Designing a minibinder against the PINc protein of Thermogladius calderae

The target is a nucleotide binding protein, PINc, from Thermogladius calderae; the sequence used here may be one domain of it. The binder is a minibinder of 65 residues. Structures and outcomes alike are computed: they are predictions drawn from how a model scores the interface, and nothing here has been measured.

Target sequence: MLPSYRFDFYTTSICVGEVKDQENREALLKAVDLGLVKVVEPGSEYLRKATDAARIVGELSKVSEADLSVIALALKLSQETRVVVLTDDYSVQNVLYQLGIGFKPVRTSGIKSAFKYREYCPTCGYVPGRPGEKVCPVCGSPIVRVRVS

Starting binder sequence: DEDIIEELFEFFLEEVEEDPDNPVRGPIIFASKSFLRAFVRRLIGSGKPRSFNELFEEYKKRKKQ

Folding the sequences together gives this model.
Amino acid sequence: MLPSYRFDFYTTSICVGEVKDQENREALLKAVDLGLVKVVEPGSEYLRKATDAARIVGELSKVSEADLSVIALALKLSQETRVVVLTDDYSVQNVLYQLGIGFKPVRTSGIKSAFKYREYCPTCGYVPGRPGEKVCPVCGSPIVRVRVS
Amino acid sequence: DEDIIEELFEFFLEEVEEDPDNPVRGPIIFASKSFLRAFVRRLIGSGKPRSFNELFEEYKKRKKQ
Repeated sequence: MLPSYRFDFYTTSICVGEVKDQENREALLKAVDLGLVKVVEPGSEYLRKATDAARIVGELSKVSEADLSVIALALKLSQETRVVVLTDDYSVQNVLYQLGIGFKPVRTSGIKSAFKYREYCPTCGYVPGRPGEKVCPVCGSPIVRVRVS
Repeated sequence: DEDIIEELFEFFLEEVEEDPDNPVRGPIIFASKSFLRAFVRRLIGSGKPRSFNELFEEYKKRKKQ
């Protein structure tokens, strides 16, 4: 009997929504309809866990809502099996590394070391609560990142 | 665009060679629109749509020849 293996391909609805140009969007929707790519929502529990993980390692200001949806889906699926996230984004890779979740860079070499940061507003002490927050909503000062490991 | 499919083929071949009895079987998650677009364009193409697993089996046969 031949060895059995199967790789299934996933993404989130936010990532699907980012493909806007007509030709590629038509191909994507066809691939989803045929089951060649599965669109799965991580749910609020895993979105919260992904947000917390990004905040703890100091990458929350550097990641998008789409990035968090992917990290959350990886957390959800990793409960049952090994997953691999395809990403060239170094901040996403850093969060995945700290979570112990596999990733594969495609067009870059990927990170060689993972660090932790502290993100905060130096004027008033606000800590980012949402993805991509680069400006303090309380006082308008820039959020800064300081390496702590 | 052809790079992402070839990279996946090579990644999976390495996984099979390292653990032939239990190769990687987990979900692969696309994190970027550029990877997602490149992937679906290759599978959908202009002809009959093909699954990644179909293309991977063909790739393995070519590598053995």

The binder covers a surface with a greasy middle and a charged rim. Two target strands, Tyr5 to Thr11 and Val83 to Leu86, offer both side chains and exposed backbone. The binder's own short strand, residues 24 to 30, hydrogen-bonds to both. Its helix 1 lies over target residues Phe7, Phe9, Val84 and Leu86, and its helix 2 rests against target helices that include Ala27, Leu28 and Ala31. Around the edge sit charged target residues such as Glu23, Arg82, Lys104 and Arg107.

Each mutant below is compared with the parent, meaning the best design so far.

1. What happens when binder helix 1 takes Leu8Ile and Phe12Asn, and the strand takes Phe30Gly? In the parent, Leu8 touches the target's Leu86, Phe12 lies on Phe7 and Phe9, and Phe30 covers Phe9 and Leu86.
Result: The mutant is predicted to bind far worse, so the parent stays. Ile8 still reaches Leu86, and the side chain of Asn12 hydrogen-bonds to the target backbone at Ser4 and Arg6. Gly30 keeps its backbone bonds to Tyr10 and Thr11 but has no side chain to cover Phe9. The likely cost is the loss of two large hydrophobic side chains from a greasy surface, though the three changes cannot be separated.

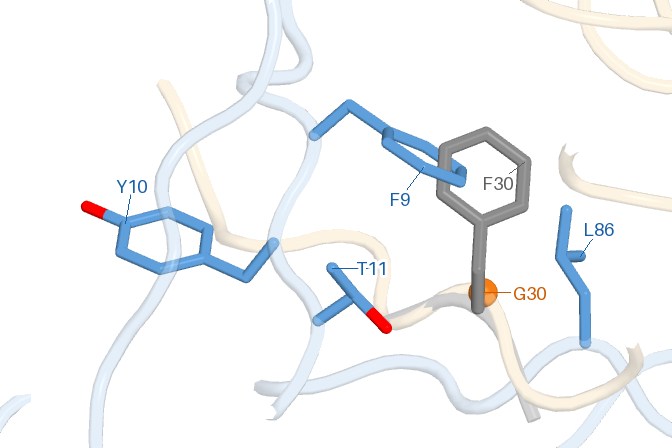
Close-up of Phe30Gly with target residues Phe9, Tyr10, Thr11 and Leu86; the old side chain is gray, the new one orange and the target's residues blue. Dashes in these pictures mark polar contacts in a single prediction; only those that persist from model to model count as bonds in the text.

2. Can helix 1 accept Phe12Pro, alongside Asn22Lys in the loop before the strand and Val24Ile at the strand's start? Phe12 rests on the target's Phe7 and Phe9, Asn22 touches nothing steadily, and Val24 only grazes Tyr5.
Result: Predicted binding is greatly reduced, and the parent is kept. Pro12 makes no steady contact with the target, and Lys22 makes none either. Ile24 does settle against Tyr5, but binder residues Pro23 and Arg25 lose their hold on that same tyrosine. Losing the aromatic contact at position 12 probably matters, and proline is also a poor fit inside a helix.

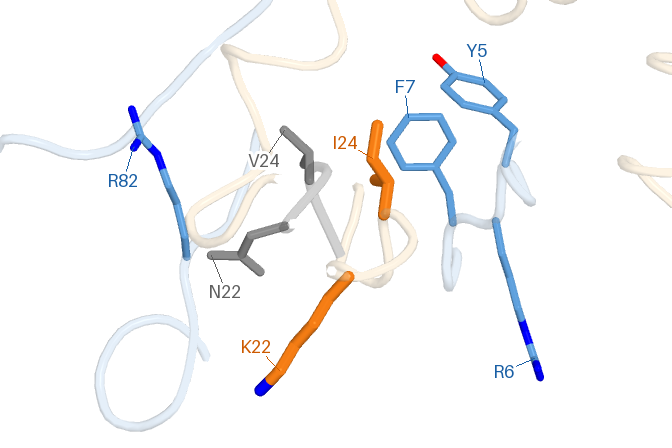
Close-up of Val24Ile and Asn22Lys with target residues Tyr5, Arg6, Phe7 and Arg82.

3. How does the interface respond to Phe12Asp in helix 1 together with Ile29Thr in the strand? Ile29 sits against the target's Leu73, Ala74 and Val85, while its backbone bonds to Val84 and Leu86.
Result: By the model, this mutant is far less likely to bind, and the parent is unchanged. The binder is no longer placed with any confidence, so there are no new contacts to interpret. Both changes put a more polar side chain where a hydrophobic one met hydrophobic target residues, which plausibly weakens the fit. Their shares remain unknown.

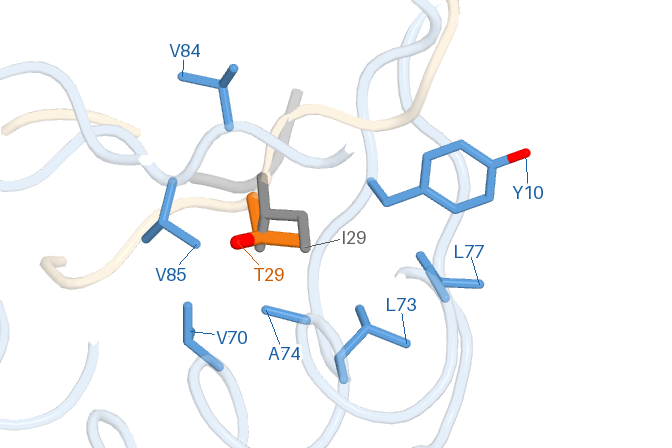
Close-up of Ile29Thr with target residues Tyr10, Val70, Leu73, Ala74, Leu77, Val84 and Val85.

4. What do Glu18Lys, near the end of helix 1, and Gly26Met, in the strand, do together? Glu18 has no steady partner on the target, and Gly26 comes only loosely near Asp8, Thr81 and Arg82.
Result: The mutant scores above the parent and replaces it. Met26 now lies on the target's Phe7, Arg82 and Val84, and its backbone bonds to Arg6. Nearby, the backbone of Val24 gains bonds to Ser4 and Arg6. Lys18 ends up close to Arg82, a like charge that offers no obvious benefit. The new hydrophobic contacts at position 26 are the likelier help, but the pair was not split.

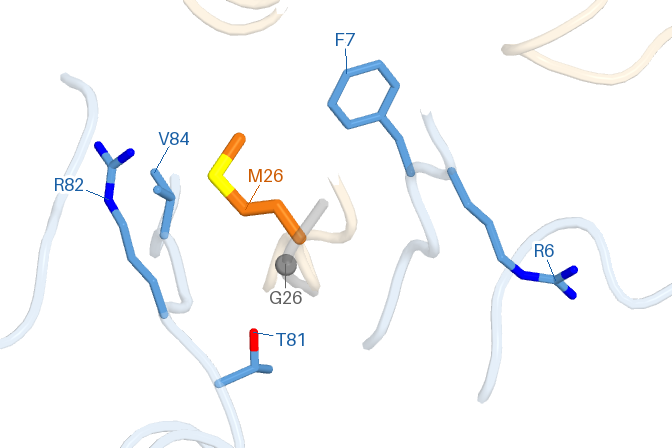
Close-up of Gly26Met with target residues Arg6, Phe7, Thr81, Arg82 and Val84.

5. Is there room to alter helix 1 with Phe12Leu and Glu15Ile? Phe12 covers the target's Phe7 and Phe9, and Glu15 forms a salt bridge with Arg82.
Result: Predicted binding is improved, and both changes are carried forward. Leu12 still covers Phe7, and the binder's Leu8 now reaches Phe9 while Ile28 reaches Phe7. The salt bridge is gone, and Ile15 finds no steady contact to replace it. Leucine may succeed at position 12 because it is still hydrophobic, but the contacts do not show why the pair beats its parent.

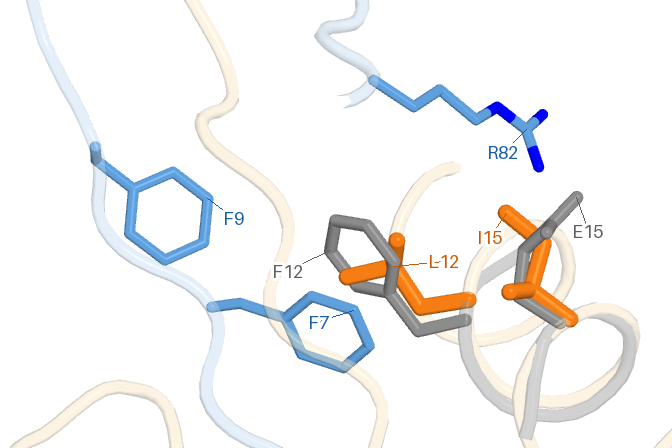
Close-up of Phe12Leu and Glu15Ile with target residues Phe7, Phe9 and Arg82.

6. Does the charge on Asp19 matter? Asp19Asn removes it from a loop residue that has no steady contact with the target.
Result: Predicted binding is essentially unchanged, and the parent stays. Asn19 touches the target no more than Asp19 did, which fits the flat outcome. The binder's Phe52 picks up a contact with the target's Phe7, without visible gain.

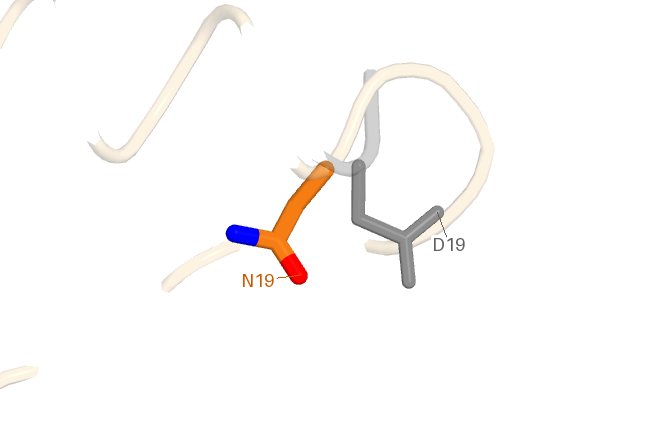
Close-up of Asp19Asn, where no target residue is close enough to be drawn.

7. What follows from Leu36Gly in helix 2 and Asn53Gln in helix 3? Leu36 rests on the target's Thr11 and Leu28, while Asn53 just brushes Tyr5 and Phe7.
Result: The mutant scores far below the parent, which is retained. Gly36 makes no steady contact. Gln53 gains one, with its side chain hydrogen-bonding to the backbone of Tyr5, yet that does not rescue the design. The binder's Glu7 also loses its salt bridge with Lys104. An empty place where leucine met the target is a reasonable suspect, though position 53 changed too.

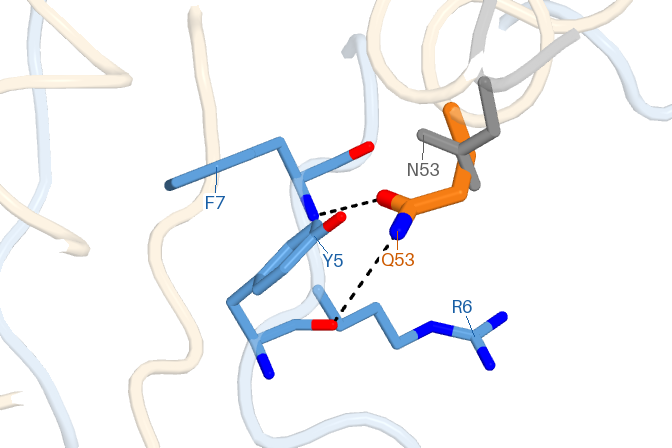
Close-up of Asn53Gln with target residues Tyr5, Arg6 and Phe7.

8. Would a larger aromatic ring serve better in helix 3? Phe52Trp tests this where the parent's Phe52 lies on the target's Phe9.
Result: The model sees no real difference, so the parent is kept. Trp52 holds the same contact with Phe9. Around it, small gains and losses appear: Leu12 now reaches Phe9, while Leu8 lets go of it. One large aromatic side chain seems to stand in for the other here.

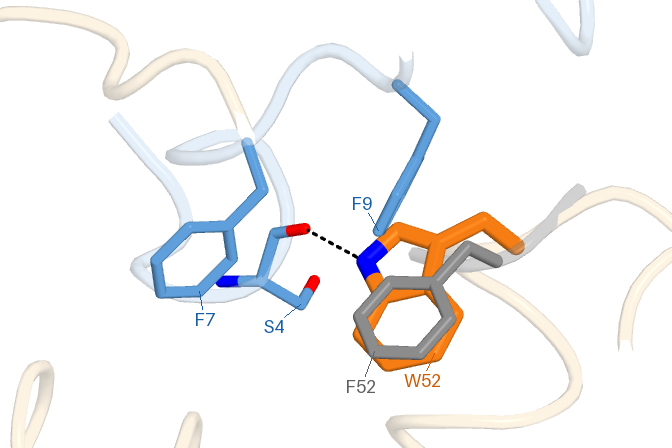
Close-up of Phe52Trp with target residues Ser4, Phe7 and Phe9.

9. Can helix 2 take a charge and a bigger ring side by side, as Phe35Arg and Leu36Phe? Phe35 touches the target's Leu86, Thr87, Asp88 and Val106, and Leu36 touches Thr11 and Leu28.
Result: This mutant is predicted to bind worse, and neither change is kept. Arg35 leaves Leu86 and sits by Val106 and Arg107, where two positive charges come close. Phe36 keeps Leu28 and adds Val19 but loses Thr11. Repulsion at Arg107 may contribute, although the effect of the larger ring cannot be told apart.

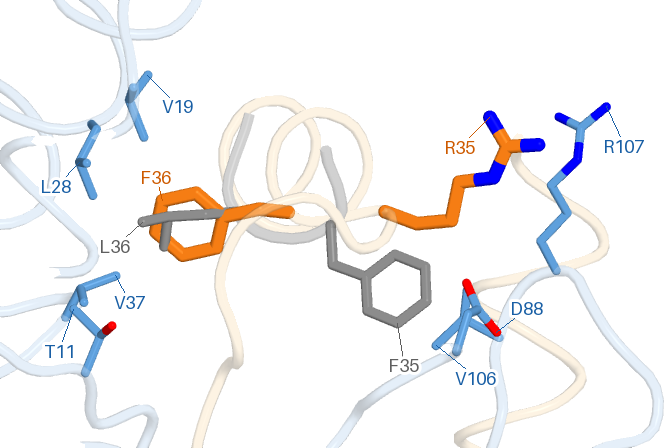
Close-up of Phe35Arg and Leu36Phe with target residues Thr11, Val19, Leu28, Val37, Asp88, Val106 and Arg107.

10. What do Asp1Ser, at the binder's first residue, and Ile28Asp, in mid-strand, do? Asp1 forms a salt bridge with the target's Arg107. Ile28 lies on Phe7, Phe9 and Leu86, with backbone bonds to Asp8 and Tyr10.
Result: Predicted binding falls sharply, and the parent stands. The binder shifts on the target. Ser1 has no steady partner, and Asp28 keeps only the backbone bond to Tyr10 and a contact with Val70. A negative charge is an unlikely match for the greasy residues that held Ile28, but the lost salt bridge may add to the damage.

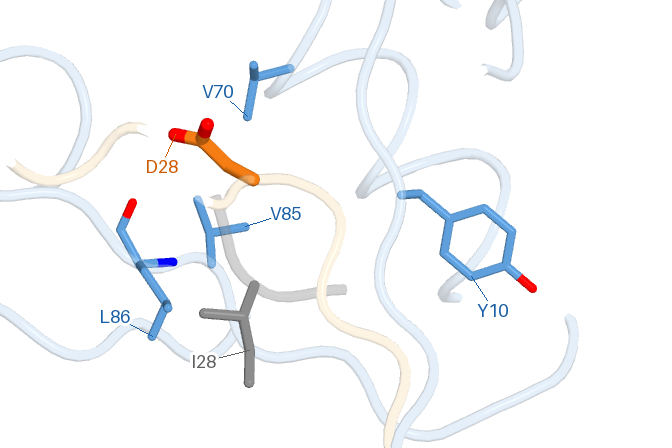
Close-up of Ile28Asp, with the old binder laid onto the new pose, and target residues Tyr10, Val70, Val85 and Leu86.

11. Will Asp1Glu and Met26His preserve what the parent has? The first keeps the negative charge facing the target's Arg107. The second swaps the side chain that lies on Phe7, Arg82 and Val84.
Result: The mutant scores below the parent and is set aside. Glu1 comes only loosely near Arg107, so the salt bridge is lost. His26 gains a backbone bond to Asp8 and keeps the one to Arg6, but its side chain holds only Phe7. Histidine is more polar than methionine, which may suit this hydrophobic contact less well; the two changes remain entangled.

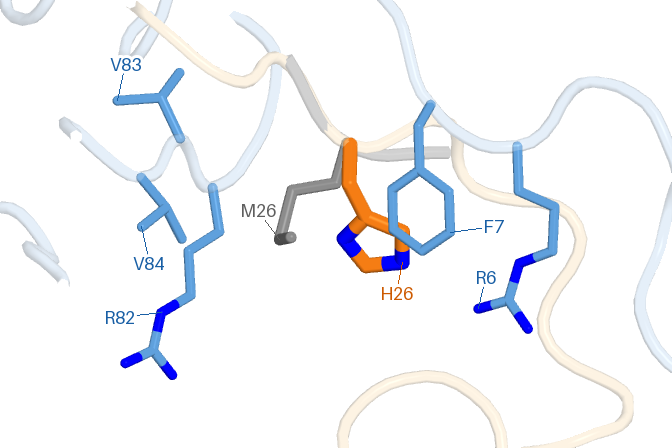
Close-up of Met26His with target residues Arg6, Phe7, Arg82, Val83 and Val84.

12. How are charges tolerated in the strand, with Met26Asp and Phe30Lys joined by Lys60Val in helix 3? Met26 lies on the target's Phe7, Arg82 and Val84, Phe30 on Phe9 and Leu86, and Lys60 on Tyr5.
Result: The mutant is far less likely to bind, by the model, and the parent remains. No trustworthy placement of the binder emerges, so the fate of each contact is unknown. Two charged side chains replacing hydrophobic ones against a largely greasy surface could well account for it, but Lys60Val cannot be cleared.

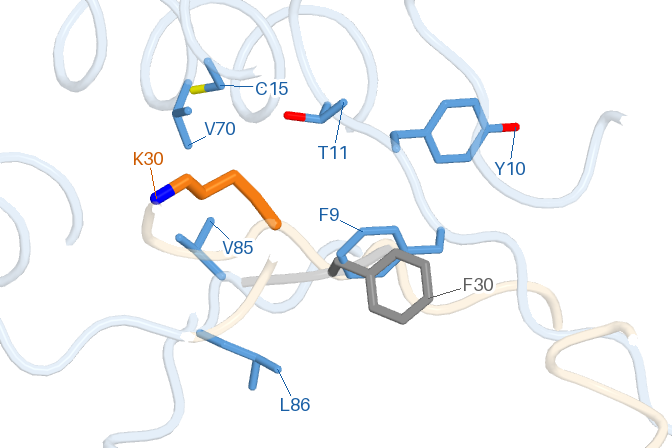
Close-up of Phe30Lys with target residues Phe9, Tyr10, Thr11, Cys15, Val70, Val85 and Leu86.

13. What is the effect of Glu7Ser in helix 1 with Phe52Asn and Asn53Glu in helix 3? Glu7 forms a salt bridge with the target's Lys104 and touches Val106. Phe52 covers Phe9, and Asn53 skims Tyr5 and Phe7.
Result: It is predicted to bind far worse, and the parent is kept. Ser7 retains only loose contact near Lys104 and Val106. Asn52 still touches Phe9, and its side chain hydrogen-bonds to the backbone of Phe7. Glu53 makes no firm contact. The smaller, polar Asn52 probably covers less of the greasy surface than phenylalanine, but all three changes are candidates.

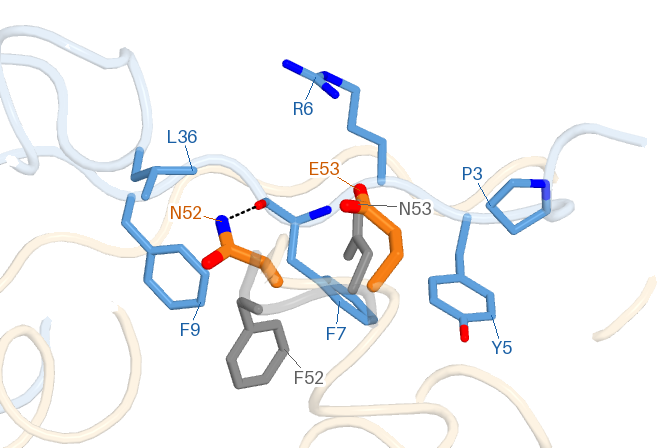
Close-up of Phe52Asn and Asn53Glu with target residues Pro3, Tyr5, Arg6, Phe7, Phe9 and Leu36.

14. Do gentler swaps pass, namely Pro20Leu in a loop, Leu36Met in helix 2 and Phe56Leu in helix 3? Pro20 only grazes the target's Ser4, Leu36 touches Thr11 and Leu28, and Phe56 touches Tyr5 and Phe7.
Result: Predicted binding is reduced, so the parent stays. Met36 keeps both of its predecessor's contacts, while Leu56 keeps Phe7 but gives up Tyr5. Leu20 has no steady contact. The smaller side chain at position 56 may be part of the loss, but the contacts do not settle which change is to blame.

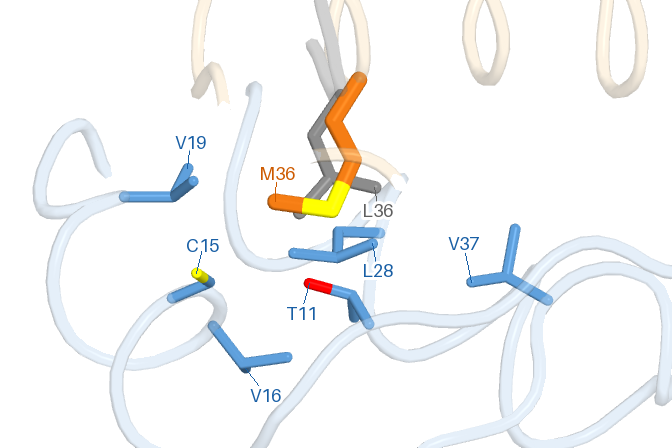
Close-up of Leu36Met with target residues Thr11, Cys15, Val16, Val19, Leu28 and Val37.

15. What does Pro27Ser do on its own, in the middle of the strand? Pro27 lies against the target's Tyr10, Thr81 and Val83, and its backbone bonds to Val84.
Result: The mutant is predicted to bind better and becomes the parent. Ser27 stays on Tyr10, hydrogen-bonds to Thr81, and has backbone bonds to both Arg82 and Val84. Next door, the backbone of Met26 gains a bond to Asp8. With only one change made, the gain belongs to it. Serine's polar side chain can hydrogen-bond where proline's cannot, which probably helps here.

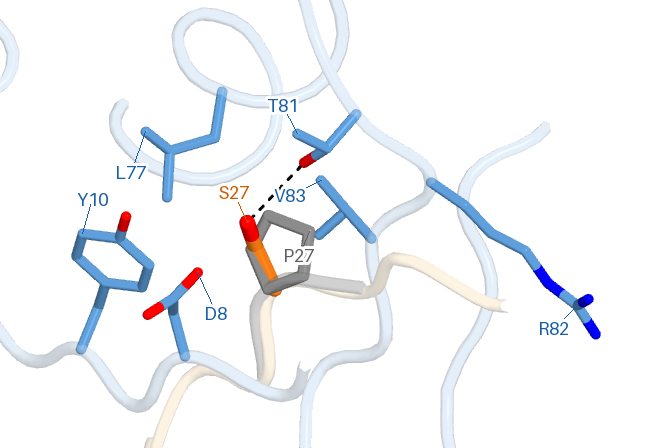
Close-up of Pro27Ser with target residues Asp8, Tyr10, Leu77, Thr81, Arg82 and Val83.

16. Can the hydrophobic side chains be rearranged with Glu7Phe and Phe11Trp in helix 1 and Phe30Leu in the strand? Glu7 now touches only the target's Val106, Phe11 covers Val84 and Lys104, and Phe30 covers Phe9 and Leu86.
Result: The mutant scores above the parent, and all three changes are carried forward. Phe7 of the binder covers both Lys104 and Val106, and Trp11 keeps its predecessor's contacts. Leu30 gives up Leu86 but holds Phe9 and its backbone bonds, while the binder's Ile4 moves onto Leu86. The added hydrophobic surface at position 7 may help, but no single change can claim the gain.

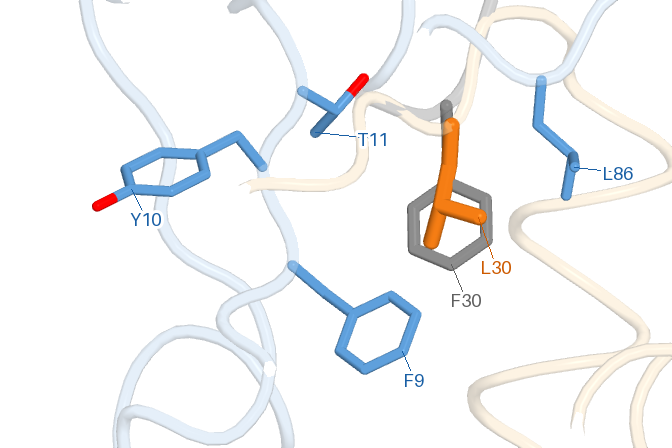
Close-up of Phe30Leu with target residues Phe9, Tyr10, Thr11 and Leu86.

17. Is helix 2 sensitive to Lys33Ala and Phe35Met? Lys33 rests on the target's Glu18, and Phe35 on Leu86 and Val106.
Result: Predicted binding barely moves, and the parent is retained. Ala33 still touches Glu18, and Met35 keeps Leu86 and Val106 while adding Thr87. Methionine is also hydrophobic, which may be why it can replace phenylalanine here, unless two small effects cancel.

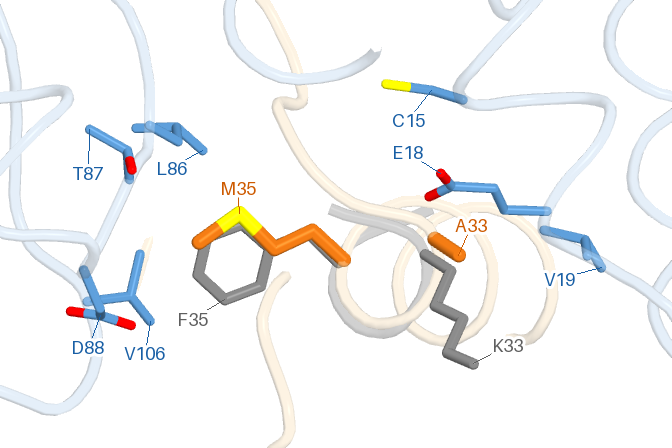
Close-up of Phe35Met and Lys33Ala with target residues Cys15, Glu18, Val19, Leu86, Thr87, Asp88 and Val106.

18. What if Phe35Met is paired instead with Asp19Asn? Phe35 again starts on the target's Leu86 and Val106, and Asp19 has no steady contact.
Result: The model rates the mutant level with its parent, which stays. Met35 again holds Leu86 and Val106 and adds Thr87, while Asn19 remains clear of the target. The binder's Ile4 loses Leu86 as Ile28 gains it. A hydrophobic side chain at position 35 appears to be enough for this spot.

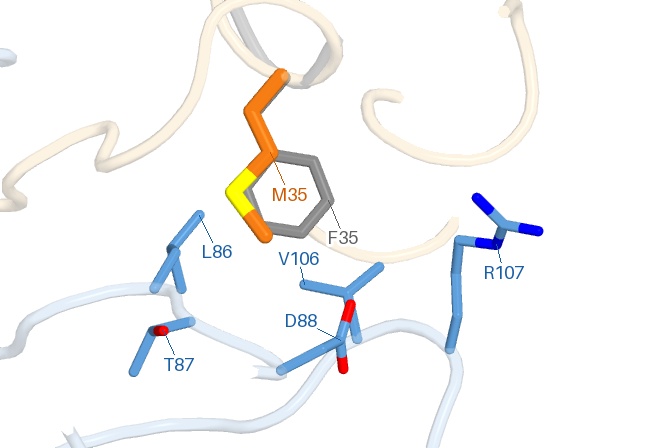
Close-up of Phe35Met with target residues Leu86, Thr87, Asp88, Val106 and Arg107.

The best design overall is the mutant from trial 16, predicted to bind far better than the starting design. It carries Glu7Phe, Phe11Trp, Phe12Leu, Glu15Ile, Glu18Lys, Gly26Met, Pro27Ser and Phe30Leu.

Final binder sequence: DEDIIEFLFEWLLEIVEKDPDNPVRMSIILASKSFLRAFVRRLIGSGKPRSFNELFEEYKKRKKQ

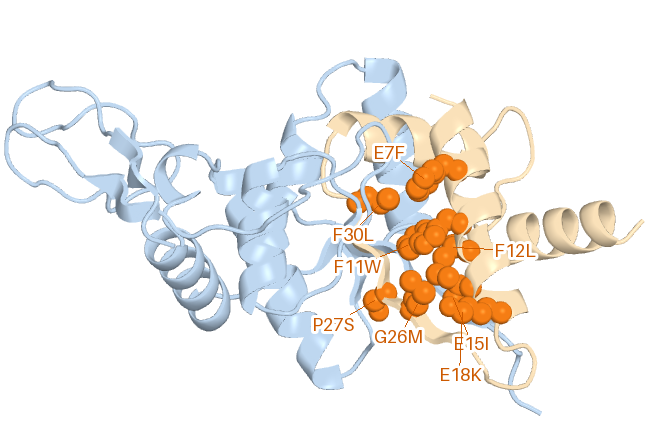
The whole final complex, with the target pale blue, the binder pale orange, and the side chains that differ from the start shown as orange spheres.

What this target wants from a binder

The predictions favor a hydrophobic core around a well-bonded strand. Binder positions 12, 28, 29 and 30 face greasy target residues, including Phe7, Phe9 and Leu86. Polar, charged or missing side chains there appear only in mutants that fall far behind, always with other changes present. Leucine is accepted at 12 and 30, so a full aromatic ring is not essential at either.

At position 26, methionine is favored over glycine, and histidine and aspartate appear in losing mutants. Position 27 gives the clearest lesson, since it was tested alone: serine, with its hydrogen bond to the target's Thr81, beats proline.

On helix 2, position 35 suits phenylalanine or methionine, while arginine near the target's Arg107 is best avoided. Leucine is the safest choice at 36, although glycine, phenylalanine and methionine there were never tested alone. On helix 3, position 52 takes phenylalanine or tryptophan equally well.

The rim is harder to read. Phenylalanine at position 7 belongs to a winning set, and losing the salt bridge from position 15 to Arg82 did not prevent a gain. Changes to Asp1, which pairs with Arg107, occur only in losing mixtures, so keeping it is prudent. Asp19, away from the target, can become asparagine at no predicted cost.